# Designing a minibinder for a rhodanese domain-containing protein

The target is a rhodanese domain-containing protein from Ponticaulis sp.

Target sequence: MLAFINQNETRTLQMKRITAPLILSALTFCGIANAEGIRTPDEVVAHMVEGVDHVDNAYVQERMKANPDLLLLDVRTVPEFKAGRIEGATNVPRGVVEFRMADGNYSSDQEIIVTCSMGYRAADVTKTLEEMGYTNVRAHRGTRSWQEAELPFDPPPAEDDE

Starting binder sequence: DDEEYKKYLFFDLISFAYRVNGFSASEIRSEKYKLYKQYGKFKSYSEMIDFIVDYFSKKGYKISKKVLYNYIVILYEDLFLKHKDEFEDI

Computed backbone of the complex, before any changes:
């Protein structure tokens, strides 16, 4: 409840995004570029994955073998990660990626493969990390694809346990 | 356990809402930090979604309940099924 009442603080923040309309806002002239067009599940997914090509399980397996310094970044929630993960993955939930990666002291050329359940959060995070200056980031298709291929999952899925 | 899930879902939804409003990663980090310092408990997922919509509206940005609902249905199917009555109010 108390976290819900801090409206005065948000009202005093004059977030001005009106800078430099010359380039972007001219092309987003429709003045409707903000959340416009994101209404259906398919449109939500399209927005998240726009501009991102996913790597498949074979790619991830090869990179894990070839580069022991690979950061396999699992951006699912902590409970999802505790329930099962690709071995060697590091959990950084999507909601805190910007904080944890900034604090992690990774070099800009760190090899990163981002995964999640279905690759959608992974695609969004890939774009986020590229914006932060990471130059070697790829999105994996997700842990569902990994499990469907019967690849090693640690711990193995418990039968009917959640 | 449920509260930990709500916390990470909340910040995932916040990140998405800012992203569709055109915020950069740096801007999103700054804005989320303010919320992280004052994060409180939500009674329900419906209350969380109502908070996010109101929060963005007061800042002059747009995010609808329907868009957030669709995000949850897609990415958090098990959560949606467990709490379907909360999401049907959207």
């Amino acid at each position: 409840m108390l976290a819900f009442i801090n409206q005065n603080e948000t009202r005093t923040l004059q977030m001005k995004r009106i800078t430099a309309p010359l380039i972007l806002s001219a092309l987003t002239f429709c003045g409707i570029a903000n959340a416009e067009g994101i209404r259906t599940p398919d449109e939500v997914v399209a927005h998240m994955v726009e501009g991102v090509d996913h790597v498949d399980n074979a790619y991830v397996q090869e990179r894990m073998k070839a580069n022991p310094d690979l950061l396999l970044l699992d951006v699912r929630t902590v409970p999802e990660f505790k329930a099962g993960r690709i071995e060697g993955a590091t959990n950084v939930p999507r909601g805190v990626v910007e904080f944890r990666m900034a604090d992690g002291n990774y070099s800009s050329d760190q090899e990163i493969i981002v995964t999640c359940s279905m690759g959608y959060r992974a695609a969004d995070v890939t774009k986020t990390l590229e914006e932060m200056g990471y130059t070697n980031v790829r999105a994996h298709r997700g842990t569902r694809s990994w499990q469907e291929a019967e690849l090693p999952f640690d711990p193995p899925p418990a039968e009917d346990d959640e | 356990d449920d509260e930990e899930y709500k916390k990470y879902l909340f910040f995932d939804l916040i990140s998405f809402a800012y992203r569709v409003n055109g915020f950069s990663a740096s801007e999103i980090r700054s804005e989320k930090y303010k919320l992280y310092k004052q994060y409180g408990k939500f009674k329900s997922y419906s209350e969380m979604i109502d908070f996010i919509v109101d929060y963005f509206s007061k800042k002059g940005y747009k995010i609808s309940k329907k868009v957030l609902y669709n995000y949850i249905v897609i990415l958090y199917e098990d959560l949606f099924l467990k709490h379907k009555d909360e999401f049907e109010d959207i």

All structures and binding effects described here are predicted by computation rather than measured in a laboratory.

## The helices and their polar contacts

What does R29S/N70E do to the starting binder, our first reference? Predicted binding is greatly reduced. Binder Ser29 hydrogen-bonds to target Glu98 but lacks arginine's reach to target Phe99, while binder Glu70 loses asparagine's hydrogen bond to the target's Arg39 backbone. The binder also shifts, and either swap could be responsible.

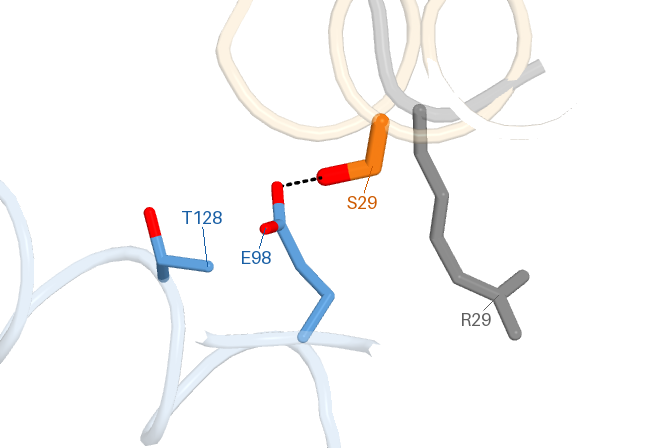
R29S near target Glu98 and Thr128, with the old binder laid onto the new pose, the old side chain gray, the new one orange and target residues blue. Here and below, any dashes link polar atoms that lie close in one sampled model; the description keeps to bonds found in a majority of the models.

How does E4F/F16Y fare in the first helix? This mutant ranks far worse. In the reference, binder Glu4 rests against target Val78 and binder Phe16 against target Val44. An added hydroxyl may suit the latter nonpolar contact poorly, but the mutant cannot be placed reliably, so its contacts offer no explanation.

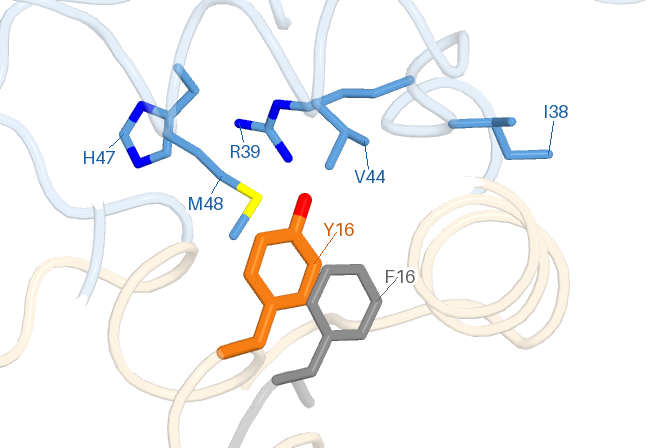
F16Y with target Val44, His47 and Met48.

What follows from V20E/S26F? Predicted affinity rises, and this mutant becomes the reference. Binder position 20 trades contact with target His47 for a salt bridge to target Arg39. Binder Phe26 meets target Met132, where serine had no steady partner. Both pairings make chemical sense, but they arrive together and the pose shifts, so neither earns sole credit.

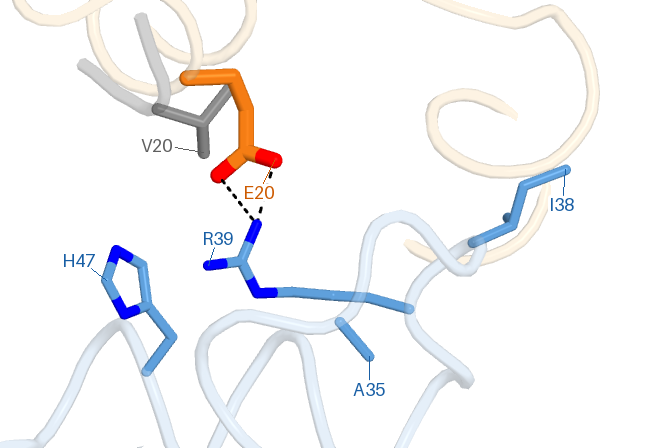
V20E with target Ile38, Arg39 and His47.

Where does A25V/K66E rank? It ranks worse than the new reference. Binder Val25 keeps the backbone hydrogen bond to target Glu131 and reaches target Met132, while binder Glu66 touches target Ile38 as lysine did. Binder Phe26 loses its own contact with Met132, suggesting that the branched valine competes for space.

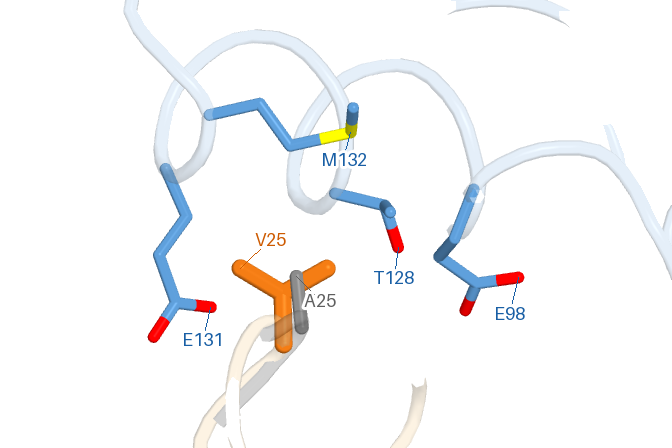
A25V with target Thr128, Glu131 and Met132.

What is the effect of E20F/R29K? Predicted affinity falls sharply. Binder Phe20 lies against target Ile38 and Arg39 but cannot replace glutamate's salt bridge. Binder Lys29 retains arginine's contacts with target Glu98 and Phe99 and adds Ala102. The lost charge pair is a plausible cause, although the lysine may contribute.

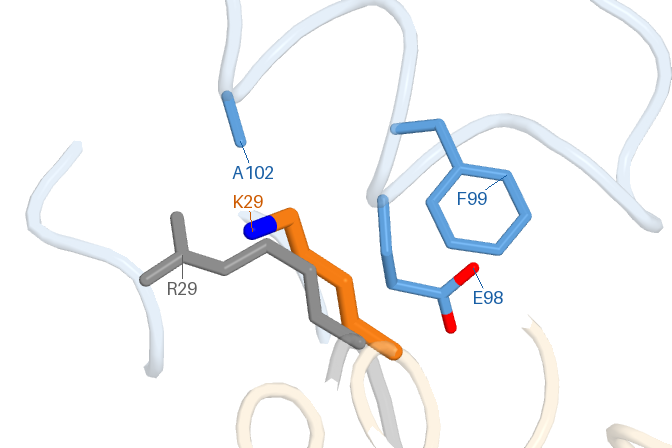
R29K with target Glu98, Phe99 and Ala102.

What happens with the neighbouring swaps R19E/E20Y? They are predicted to impair binding severely, and no dependable pose emerges. In the reference, binder Arg19 forms salt bridges with target Asp124 and Glu131 and a hydrogen bond with target Thr128. Glutamate would probably be repelled by those acids, while binder Tyr20 has no charge to offer target Arg39.

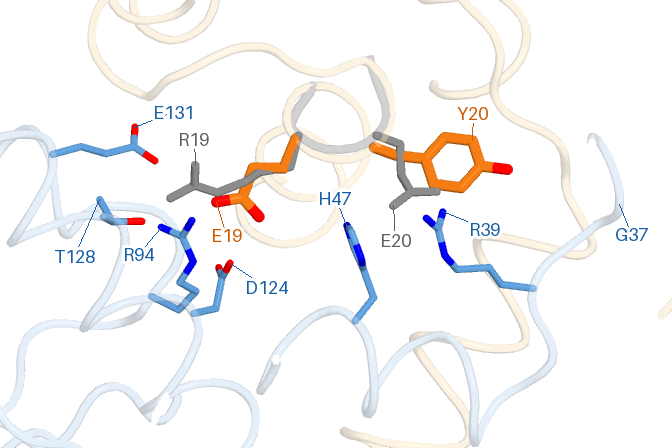
R19E/E20Y laid onto the earlier design's pose, with target Arg39, Asp124, Thr128 and Glu131.

## Around the target's Pro41 and Phe99

How does E20A/I74Y compare? It is a much poorer predicted binder. Binder Ala20 gives up the salt bridge and only grazes target Ile38 and Arg39. Binder Tyr74 keeps isoleucine's contacts with target Pro41 and Val45 and hydrogen-bonds to target Asp42, but binder Asn70 loses its bond to the target's Arg39 backbone. The new bond apparently cannot offset these losses.

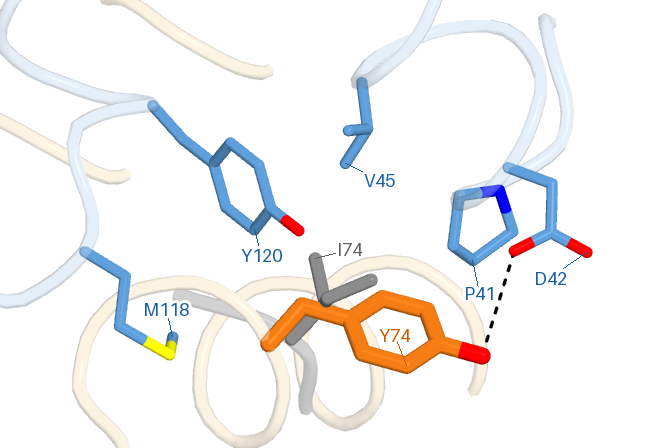
I74Y with target Pro41, Asp42 and Val45.

What comes of K66L/L75A? Predicted binding is essentially unchanged, and the reference stays. Binder position 66 still touches target Ile38. Binder Ala75 exchanges leucine's packing against target Met48 and Tyr120 for a backbone hydrogen bond to target Arg121. Binder Ile74 picks up target Val44 and Tyr120, which may compensate.

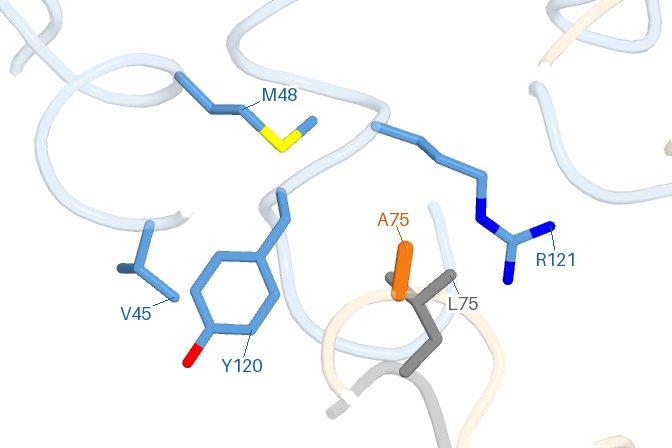
L75A with target Met48, Tyr120 and Arg121.

How does the binder respond to K32Y/K66Q? Its predicted affinity falls. Binder Tyr32 lies against target Val96 and Phe99, but loses lysine's salt bridge to target Glu98 and hydrogen bond to the target's Gly95 backbone. Since binder Gln66 keeps contact with target Ile38, those polar losses are the likelier explanation.

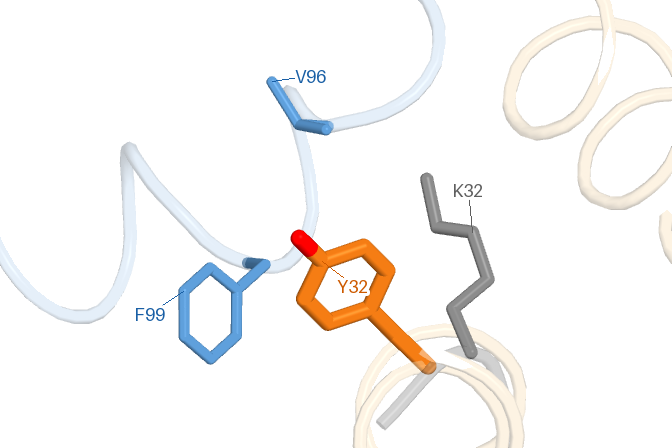
K32Y with target Val96 and Phe99, the old binder laid onto the new pose.

What does E20R/N70Q bring? This mutant ranks worse. Binder Arg20 hydrogen-bonds to the target's Val44 backbone in place of the salt bridge to target Arg39. Binder Gln70 also moves to Val44, abandoning asparagine's backbone bond with target Arg39 and its packing against Thr40 and Pro41. Both swaps seem to loosen the hold on this target segment.

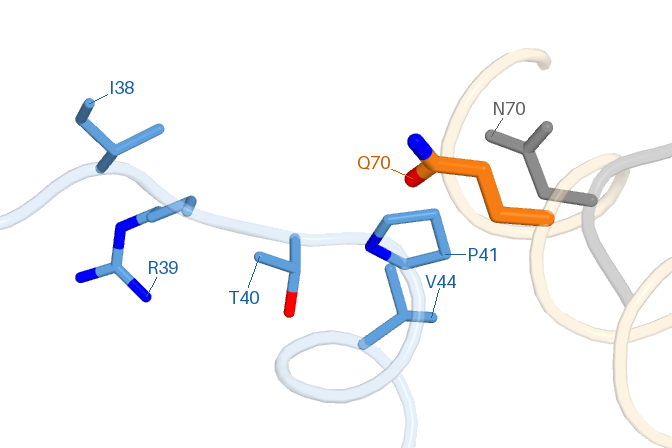
N70Q with target Arg39, Thr40, Pro41 and Val44.

## Around the target's Arg121 and Glu131

What is the result of R19Y/Y76W? Predicted binding is strongly reduced. Binder Tyr19 touches target Asp124 without arginine's salt bridges or hydrogen bond. Binder Trp76 contacts target Thr77, losing tyrosine's hydrogen bond to target Arg121. Aromatic packing appears a poor substitute for this set of polar links.

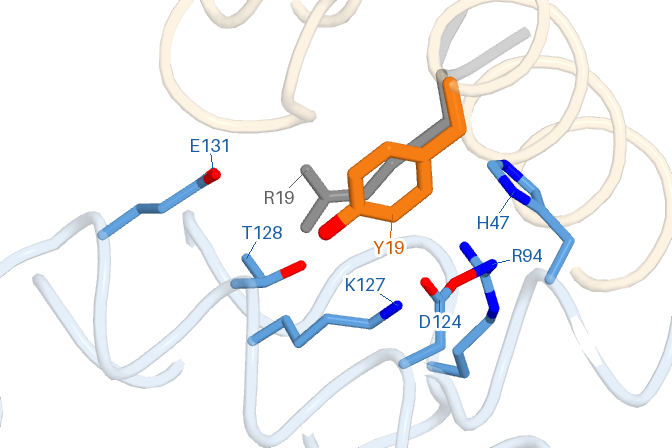
R19Y with target Asp124, Thr128 and Glu131.

Where does F16M/R29N stand? It ranks far worse, with no trustworthy placement on the target. The swaps remove the binder ring beside target Val44 and shorten the side chain spanning target Glu98 and Phe99. Either could matter, but the new contacts are unknown.

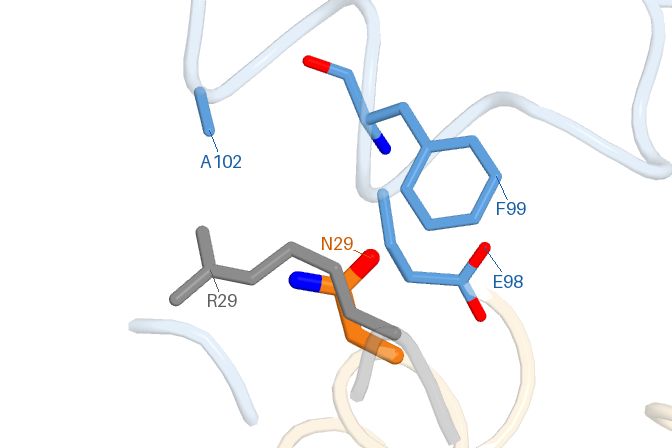
R29N with target Glu98, Phe99 and Ala102.

What does L75N/Y76H do at the end of the fourth helix? Predicted binding is improved, making this mutant the reference. Binder Asn75 keeps leucine's contact with target Met48 and leaves Tyr120 for Arg121, adding a backbone hydrogen bond there. Binder His76 only brushes that arginine, losing tyrosine's hydrogen bond. These local trades do not clearly explain the gain; a new hydrogen bond between binder Glu20 and target His47 may help.

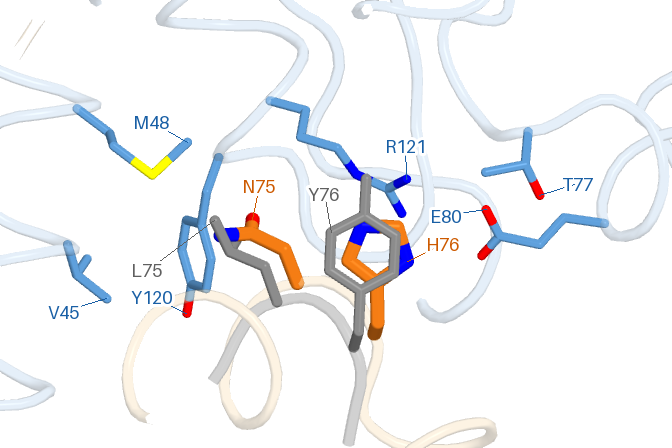
L75N/Y76H with target Met48, Tyr120 and Arg121.

How does L9E/F26D perform? It is a poorer predicted binder. Binder Glu9 settles against target Thr77, which leucine only skimmed, but binder Asp26 loses phenylalanine's contact with target Met132. A short acid is probably a poor partner for methionine. Binder Glu4 also loses its packing and its salt bridge to target Lys82, so the cost may be shared.

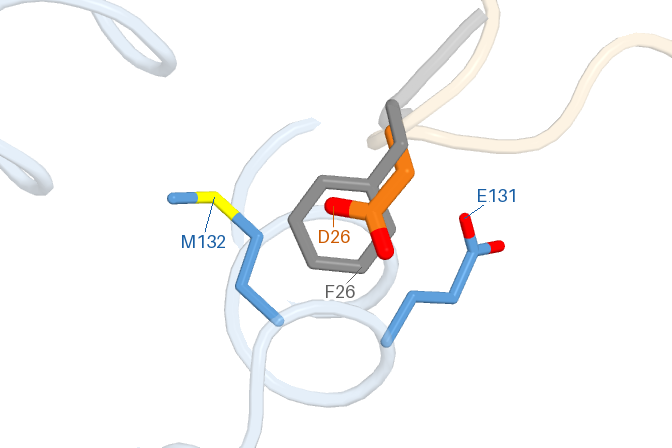
F26D with target Glu131 and Met132.

## The binder's first and fourth helices

What changes with E4S/R19Q? Predicted affinity falls steeply. Binder Ser4 keeps contact with target Pro79 but loses Val78 and the salt bridge to Lys82. Binder Gln19 hydrogen-bonds to target Arg94 instead of engaging Asp124, Thr128 and Glu131. Removing the positive charge beside Arg94 should ease repulsion, yet the lost attractions seem to matter more.

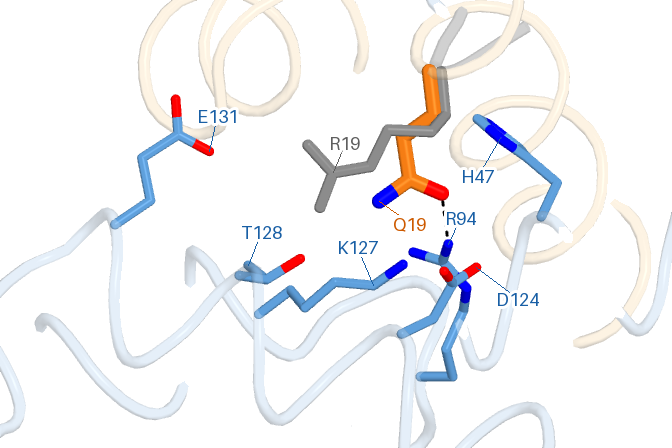
R19Q with target Arg94, Asp124, Thr128 and Glu131.

How does V73I/I74A turn out? It ranks better and becomes the reference. Binder Ile73 reaches target Pro41, where valine had no stable contact, while binder Ala74 largely withdraws from target Pro41, Val44, Val45 and Tyr120. The pose shifts, and binder Tyr36 gains contact with target Val96 and Phe99. Moving bulk along the helix may let the whole binder seat better.

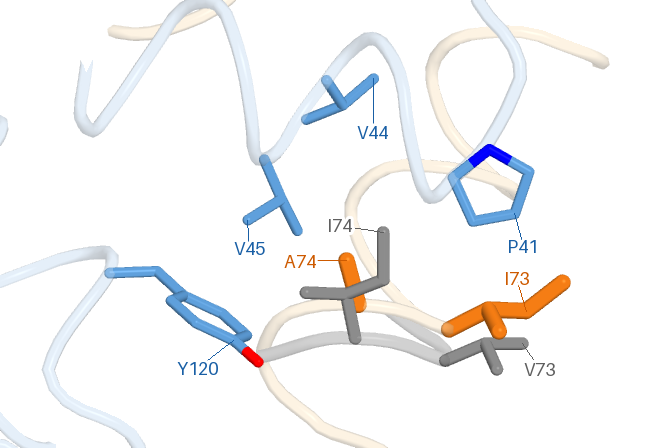
V73I/I74A with target Pro41, Val44, Val45 and Tyr120.

What effect does E4Q/Y36E have? The pair is predicted to impair binding. Binder Gln4 preserves packing against target Val78 and Pro79 but loses the salt bridge to Lys82. Binder Glu36 leaves target Val96 and Phe99, and the pose shifts. Losing either the charge pair or the aromatic contact could explain the decline.

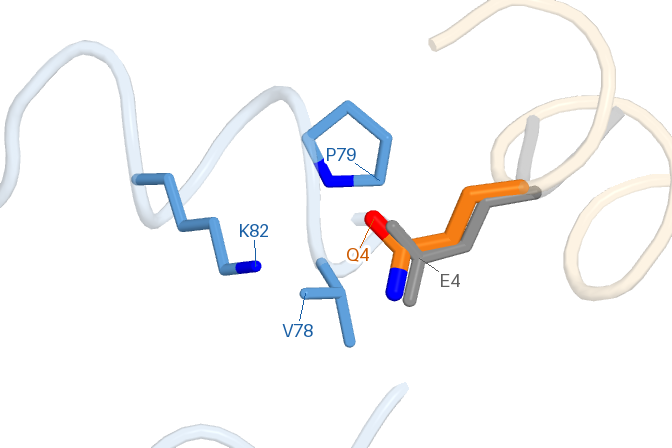
E4Q with target Val78, Pro79 and Lys82, the old binder laid onto the new pose.

## The whole interface

The best design carries V20E/S26F/V73I/I74A/L75N/Y76H. It ranks far better than the start, and its interface is predicted with confidence.

Final binder sequence: DDEEYKKYLFFDLISFAYRENGFSAFEIRSEKYKLYKQYGKFKSYSEMIDFIVDYFSKKGYKISKKVLYNYIIANHEDLFLKHKDEFEDI

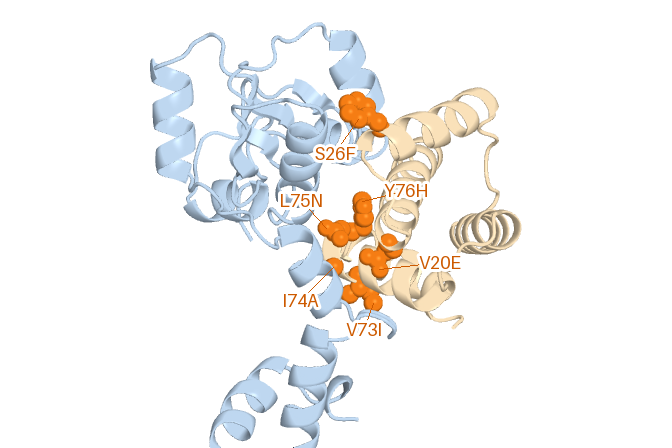
The final complex, with the target pale blue, the binder pale orange and side chains that differ from the start as orange spheres.

The predictions favor matched charges: binder Arg19 with target Asp124 and Glu131, binder Glu20 with target Arg39, binder Lys32 with target Glu98, and binder Glu4 with target Lys82. They also favor asparagine at binder positions 70 and 75, beside target Arg39 and Arg121 respectively.

For packing, the preferred design places binder Phe16 on target Val44, binder Phe26 on target Met132, and binder Arg29 and Tyr36 on target Phe99. Binder Ile73 covers target Pro41, with a small residue at position 74. The binder's Tyr5, Tyr8, Phe11, Tyr33 and Tyr71 also line the interface but remain untested, while position 66 keeps its contact with every side chain tried.

Because the swaps come in pairs, each preference is an inference. Taken together, the predictions argue against neutralizing or reversing the paired charges, trading them for aromatic bulk, replacing binder Arg29, or putting acids in place of the rings at binder positions 26 and 36.